# Editing a minibinder against a Mug135-like domain

The surface covered by the binder was a long, helical stretch of a Mug135-like C-terminal domain-containing protein from Laccaria amethystina LaAM-08-1. Hydrophobic side chains ran along it, flanked by polar and charged ones, and the 66-residue minibinder lay against it with two helices and a short terminal loop.

Target sequence: MNTVVDPAWFQAAIQPLQNEVQQLSRDIRGGIMPDLKRLMNESRGDGTVVVFDIVPFTDGSDPTQPPNNLPPLHSVNAIENLNGLQIAAYFNGYGIVPPVGANTVATNCLQKDTLKQLVGACP

Starting binder sequence: MLARETRRKKREVEEIYERLERLPPGSPEYIRIKRRLVREAEELEDMVDELNRELERFLRENGLID

The two are predicted to dock like this:
Amino acid sequence: MNTVVDPAWFQAAIQPLQNEVQQLSRDIRGGIMPDLKRLMNESRGDGTVVVFDIVPFTDGSDPTQPPNNLPPLHSVNAIENLNGLQIAAYFNGYGIVPPVGANTVATNCLQKDTLKQLVGACP
Amino acid sequence: MLARETRRKKREVEEIYERLERLPPGSPEYIRIKRRLVREAEELEDMVDELNRELERFLRENGLID
């Protein structure tokens, strides 16, 4: 394909296309795919027989890939094993304000229970 | 163009998802539509991946990225 055009004109013409592709990709990966993955996970019990699919973050990124590098939430046990920093990172990626309980133990339980709902584990 | 095709597929998937939400869970039609939704959404995800690869290839071939 021959693209012999004025370079400045060509770059100006391409930027809107790049923006449109990026927006379309984010809308699909961050909008539709999380709902689909939750729907698929709802039929998988606690994830020990058929593991949960990874539910992408609202920006369309994979929580388990760089730069996020979080533990995969393939099962209820994986959620239970999260530490406080990992829990906070998951809530940030899903765009959800973490619930707060009466004390540290109640907060931890509430937050883990909420993450189970966010990946479709507790319909 | 591939972006237009991807947008059209996105709308189709959204329509299937909305139809599914109106059906009783566990009914024969719900199960059938859910299976269709899963297949269509996987195709949509593949189309997005291809669209991104084609854009990246185009940019690299024209010296706009490394």

All structures and outcomes here came from computational prediction, and none was measured in an experiment. Each round edited the binder and compared the result with the parent sequence, the best design up to that point.

## Round 1: Arg7→Tyr and Leu44→Tyr

Arg7, in the binder's first helix, formed a salt bridge with target Glu20 and touched Leu24. Leu44, in the second helix, rested against target Ile28. Replacing both with tyrosine was predicted to destabilize the complex severely, and the parent sequence was kept. The variant could not be placed reliably on the target. Either the lost charge or a crowding ring could have been responsible.

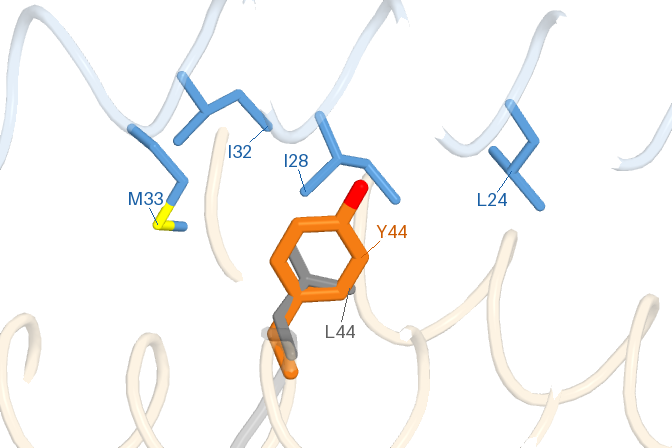
Leu44→Tyr is overlaid on the earlier pose near target Leu24, Ile28, Ile32 and Met33, with the old side chain gray, the new one orange and target residues blue. Throughout, dashed lines are the polar contacts of just the one model drawn; the description keeps to bonds found in a majority of the models.

## Round 2: Leu64→Gln

Leu64, in the binder's terminal loop, touched target Phe10 and Gln11. Predicted stability was essentially unchanged, so the edit was not adopted. Glutamine still met Phe10 but left Gln11, while binder Lys10 reached target Asp27. This peripheral position seemed to tolerate a polar side chain.

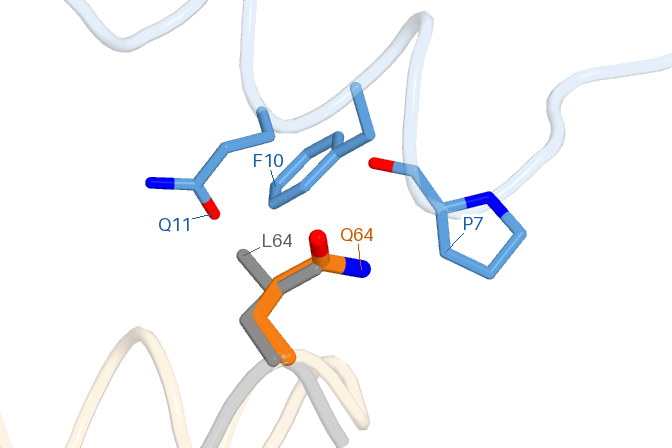
Leu64→Gln is shown with target Pro7, Phe10 and Gln11.

## Round 3: Glu45→Leu

Glu45, in the second helix, lay against target Met33. Leucine here was predicted to destabilize the complex greatly and was discarded. It touched target Arg29 instead, and contacts shifted along the first helix, where binder Lys10 and Glu14 both lost target Ile32. With target Arg29 and Lys37 nearby, an acidic side chain probably suited the site better than a hydrophobic one.

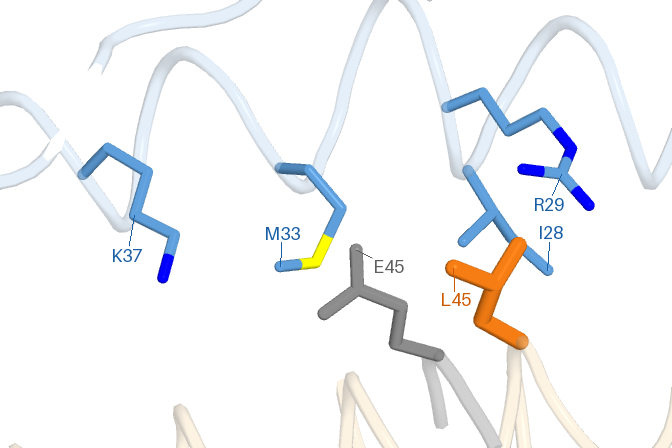
Leu45 and the glutamate it replaced (Glu45→Leu) appear among target Ile28, Arg29, Met33 and Lys37.

## Round 4: Ala41→Gly

Ala41, in the second helix, pressed its methyl group against target Leu36. Removing that group was predicted to stabilize the complex, and the variant became the parent sequence. Glycine only grazed target Met33 and Leu36, while binder Val48 gained contact with target Arg29. Glycine usually costs helix stability, but here the extra room may have let the helices settle together more comfortably.

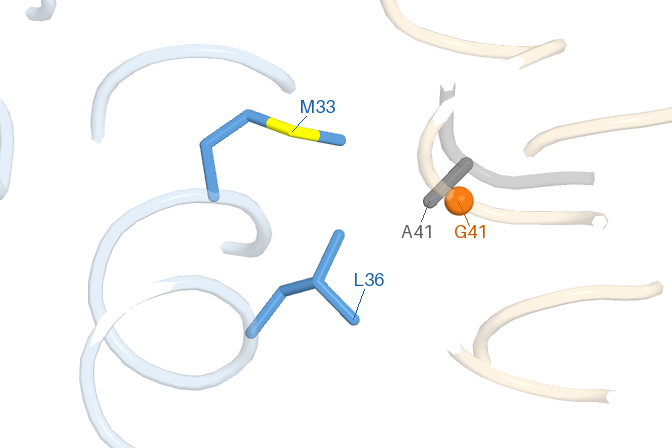
Ala41→Gly is shown facing target Met33 and Leu36.

## Round 5: Leu55→Gln

Leu55, farther along the second helix, nestled against target Gln18 and Val21. The prediction for glutamine was a sharply destabilized complex, and leucine stayed. The binder adopted a different pose, in which Gln55 touched target Phe10 and hydrogen-bonded to Gln18. The new bond apparently could not replace the hydrophobic fit against Val21.

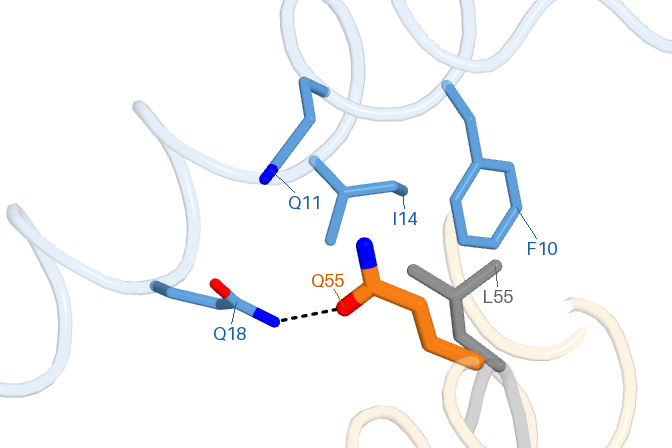
Leu55→Gln is shown near target Phe10, Gln11, Ile14 and Gln18, with the old binder overlaid on the new pose.

## Round 6: Lys34→Ser and Leu64→Phe

Lys34, early in the second helix, lay along target Leu39, and the loop's Leu64 now touched target Phe10, Gln11 and Ile14. Together the edits were predicted to destabilize the complex, and neither was kept. Serine hardly reached Leu39, and phenylalanine retained only Phe10. Contact thinned at both ends of the interface, so the cost could not be assigned to one edit.

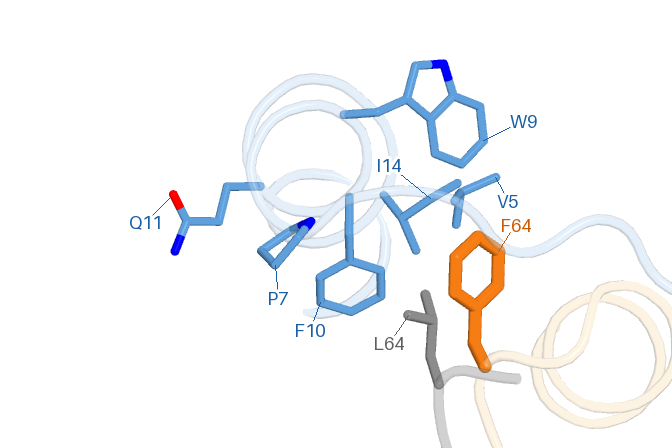
Leu64→Phe is shown with target residues including Pro7, Trp9, Phe10, Gln11 and Ile14.

## Round 7: Leu55→Arg

This edit exchanged Leu55, the partner of target Gln18 and Val21, for a long, charged residue. A large destabilization was predicted, and the parent sequence stood. The pose changed again, with Arg55 touching target Phe10 and forming a salt bridge with Asp6. Both polar replacements had abandoned Val21, suggesting that leucine helped hold the binder in register.

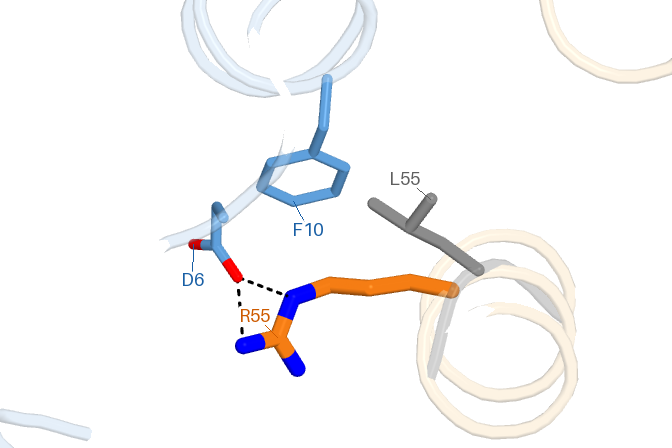
Leu55→Arg is shown beside target Asp6 and Phe10, with the old binder overlaid on the new pose.

## Round 8: Lys10→Tyr and Phe58→Tyr

Binder Lys10, in the first helix, stretched across target Ile28 and Ile32, while Phe58, late in the second, met target Phe10 and Ile14. The pair made no appreciable difference to predicted stability and was not carried forward. Tyr10 kept both isoleucines, touched target Asp27 and hydrogen-bonded to its backbone. However, Tyr58 lost target Phe10, and binder Leu64 lost target Gln11 and Ile14. Gains and losses may have cancelled.

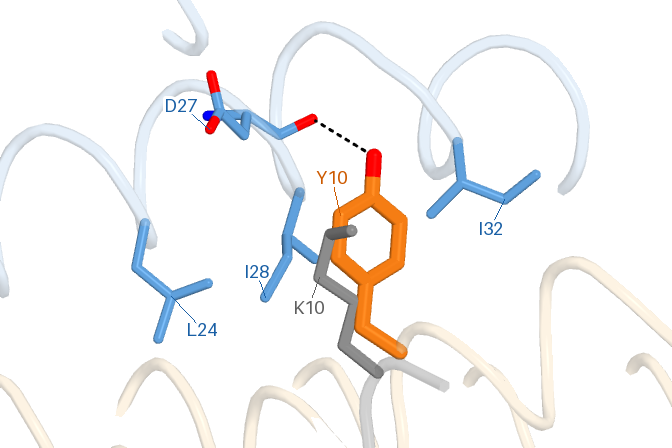
Lys10→Tyr is shown with target Leu24, Asp27, Ile28 and Ile32.

## Round 9: Lys10→Trp

Lys10, still against target Ile28 and Ile32, was this time edited alone. Tryptophan was predicted to stabilize the complex and entered the parent sequence. Its ring covered target Leu24, Asp27 and Ile28. Farther along the helix, binder Val13, Tyr17 and Leu20 gained target Leu36, Ile32 and Leu39, respectively, although Val48 in the second helix lost target Arg29. The broad ring probably buried this largely hydrophobic patch better than lysine had.

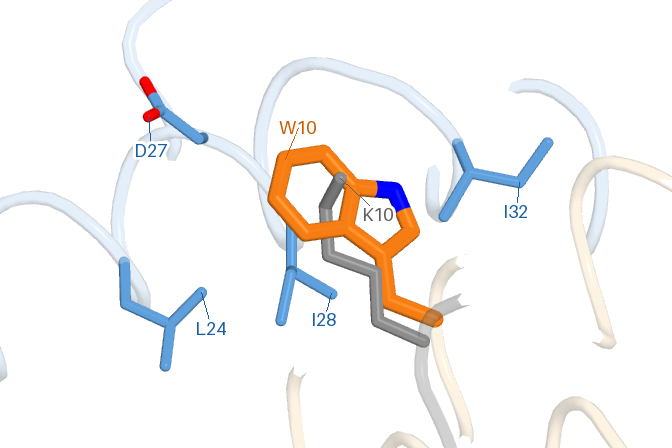
Lys10→Trp is shown with target Leu24, Asp27, Ile28 and Ile32.

## Round 10: Lys34→Val

Lys34, which lay along target Leu39, gave way to a short, branched residue. The complex was predicted to be far less stable, and lysine was retained. Val34 touched both Leu39 and Met40 on the target, but binder Arg7, Val13 and Glu14 lost target Leu24, Leu36 and Ile32, respectively. The added local contact may have come at the expense of the first helix's seating.

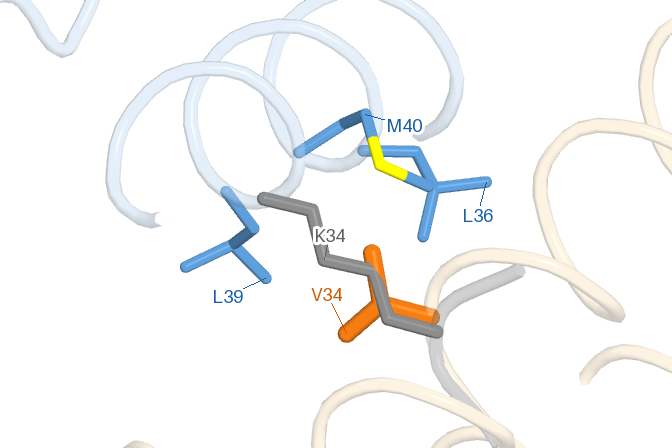
Lys34→Val is shown near target Leu36, Leu39 and Met40, with the old binder overlaid on the new pose.

## Round 11: Lys34→Arg and Leu64→His

These edits replaced Lys34, beside target Leu39, and Leu64, beside target Phe10, Gln11 and Ile14. They were predicted neither to stabilize nor to destabilize the complex, and the parent sequence remained. Arg34 stayed against Leu39 and hydrogen-bonded to its backbone. His64 made no lasting contact, and binder Phe58 lost target Phe10. Arginine plausibly preserved lysine's reach and charge, while the loop contacts appeared dispensable.

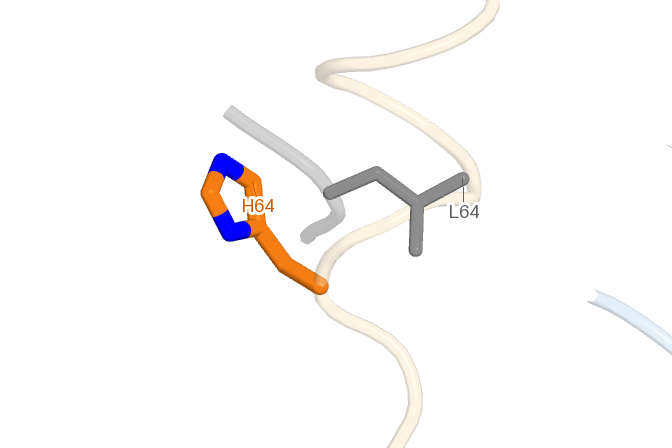
Leu64→His is shown with the old binder overlaid on the new pose and no target residue close enough to draw.

## Round 12: Tyr30→Val and Phe58→Ile

At opposite ends of the second helix, Tyr30 brushed target Leu39 and Phe58 met target Phe10 and Ile14. Losing both rings was predicted to destabilize the complex heavily, so both were kept. Val30 had no consistent target contact, Ile58 retained only Phe10, and binder Leu64 also lost Ile14. Uncovering Ile14 may have mattered, as may valine's poor fit to helices, but the edits were not tested separately.

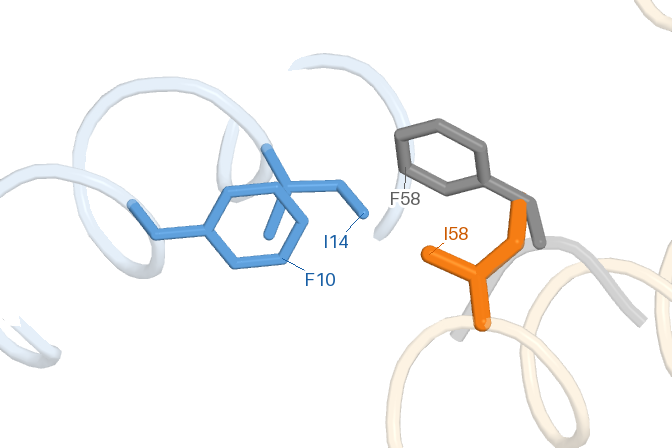
Phe58→Ile is shown with target Phe10 and Ile14.

## Round 13: Val13→Met and Leu51→Ile

Val13, in the first helix, touched target Leu36, and Leu51, in the second, touched target Val21. The combination was predicted to destabilize the complex and was dropped. Both new residues kept the same partners, while target Ile32 gained contact with binder Trp10 and lost it with Tyr17. These small changes did not explain the outcome.

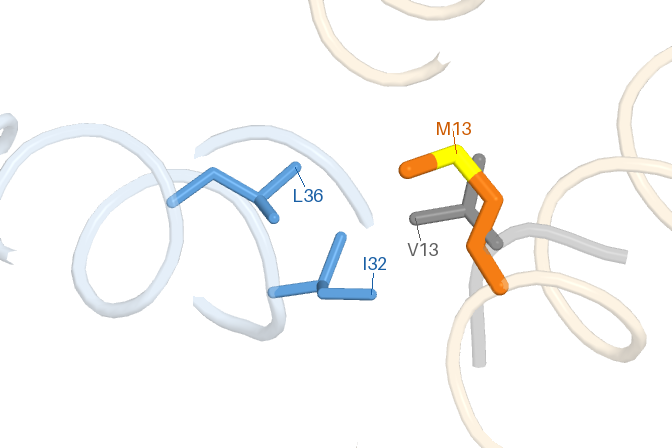
Val13→Met is shown with target Ile32 and Leu36.

## Round 14: Lys34→Leu

Lys34, the neighbor of target Leu39, was swapped for leucine. This was predicted to destabilize the complex strongly and was not kept. Leu34 touched target Leu36, Leu39 and Met40, and binder Glu42 gained a salt bridge with target Lys37. Yet binder Thr6 and Arg7 lost target Leu24, and Val13 lost Leu36. As with valine, a hydrophobic residue here seemed to draw in this end of the interface while loosening the first helix.

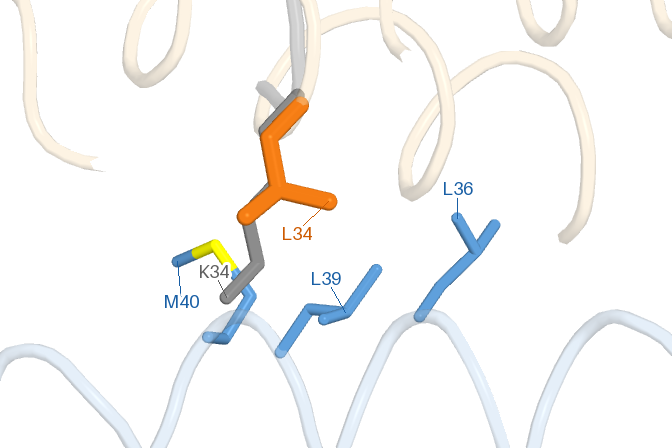
Lys34→Leu is shown near target Leu36, Leu39 and Met40, with the old binder overlaid on the new pose.

## Round 15: Leu37→Glu and Leu51→Tyr

In the second helix, Leu37 sat against target Leu36 and Leu39, and Leu51 against target Val21. The predicted result was a greatly destabilized complex, leaving the parent sequence in place. No dependable binding pose emerged. Either a charge among the target's leucines or a bulky ring against its valine could have disrupted the fit.

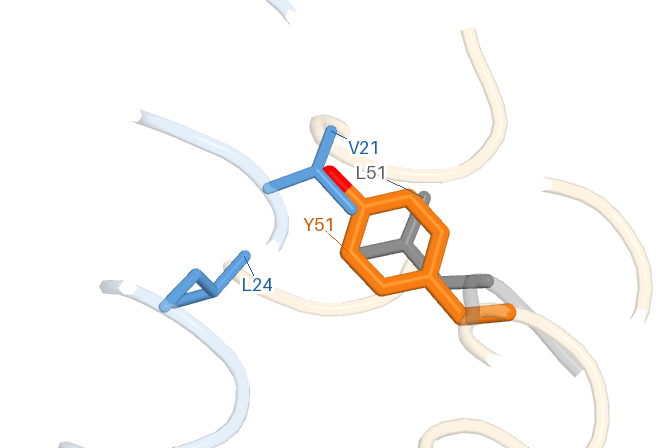
Leu51→Tyr is shown with target Val21 and Leu24.

## Round 16: Leu64→Ile

Leu64, touching target Phe10, Gln11 and Ile14, was replaced by its isomer. Predicted stability held level, and the edit was set aside. Isoleucine kept all the same partners, consistent with a loop position that was undemanding about shape.

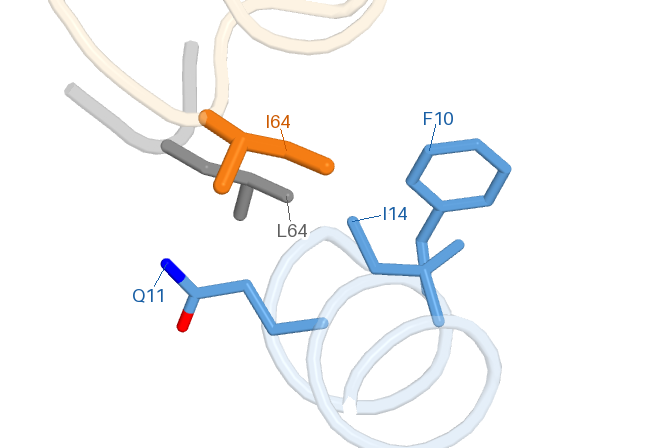
Leu64→Ile is shown with target Phe10, Gln11 and Ile14.

## Round 17: Ala3→Thr and Asn52→Asp

Ala3, at the start of the first helix, only skimmed target Glu20 and Leu24. Asn52, in the second, hydrogen-bonded to target Ser25. The two edits were predicted to stabilize the complex, and both joined the parent sequence. Thr3 settled against Leu24, while Asp52 kept the hydrogen bond and added a salt bridge with target Arg29. Binder Val48, Leu51 and Leu55 gained target Arg29, Leu24 and Gln22, respectively, though Glu14 and Phe58 lost some contact. Charge pairing and closer packing were both plausible contributors, and neither edit could be credited alone.

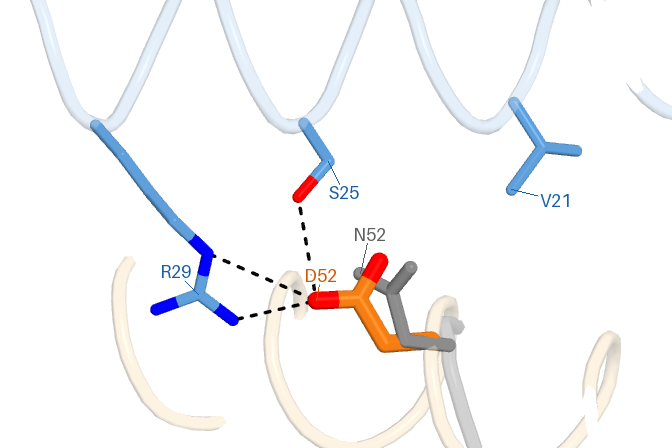
Asn52→Asp is shown with target Val21, Ser25 and Arg29.

## Round 18: Val38→Leu

Val38, in the second helix, touched target Met40. Leucine left the complex about as stable as before in the prediction, so valine stayed. Leu38 met the same methionine, and its extra carbon apparently found nothing useful to cover.

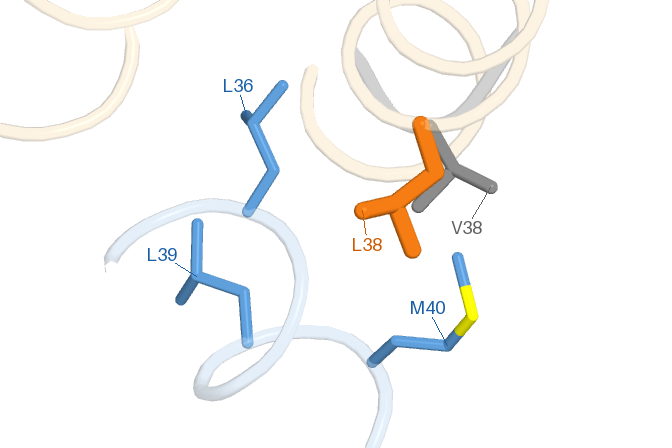
Val38→Leu is shown with target Leu36, Leu39 and Met40.

## The final design

The best design carried Ala3→Thr, Lys10→Trp, Ala41→Gly and Asn52→Asp. It was predicted to form a far more stable complex than the starting binder, with a confidently modelled interface.

Final binder sequence: MLTRETRRKWREVEEIYERLERLPPGSPEYIRIKRRLVREGEELEDMVDELDRELERFLRENGLID

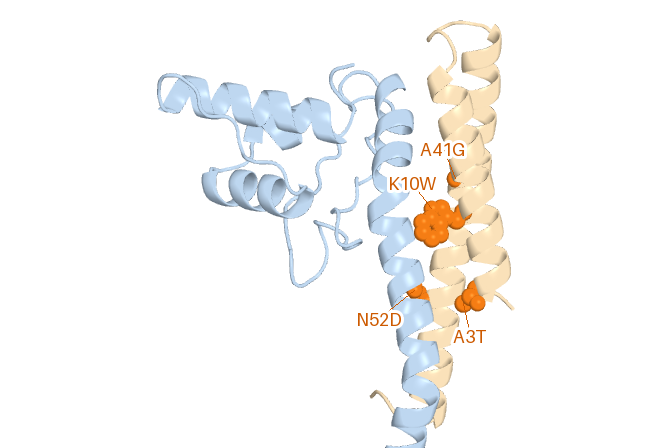
The whole final complex is shown with the target pale blue, the binder pale orange and the side chains that differ from the start as orange spheres.

## What the target wanted from a binder

The predictions favored close coverage of the target's hydrophobic stripe, from Ile14 and Val21 through Leu24, Ile28 and Ile32 to Leu36 and Leu39. On the binder, the clearest preferences were a broad tryptophan ring at position 10, leucine at 55 and the small glycine at 41. Leu37, Leu44, Leu51 and Phe58 also lined the stripe and seemed worth preserving, although they were only edited in pairs.

Along the edges, the models favored complementary charge. In the final complex, binder Arg7 paired with target Glu20, Glu45 with target Lys37, and Asp49 and Asp52 with target Arg29. Asp52 also hydrogen-bonded to target Ser25, and it had arrived together with Thr3, which touched target Leu24. Binder position 34 appeared to need a long, basic side chain, able to lie along target Leu39 and hydrogen-bond to its backbone. Position 64 tolerated several replacements, and position 38 accepted valine or leucine.

The predictions argued against polar residues at binder position 55, leucine at 45, and valine or leucine at 34. Pairs of edits that put tyrosine at 44 or 51, or glutamate at 37, also fared very poorly. A new local contact was not enough to raise predicted stability when the rest of the binder shifted out of place.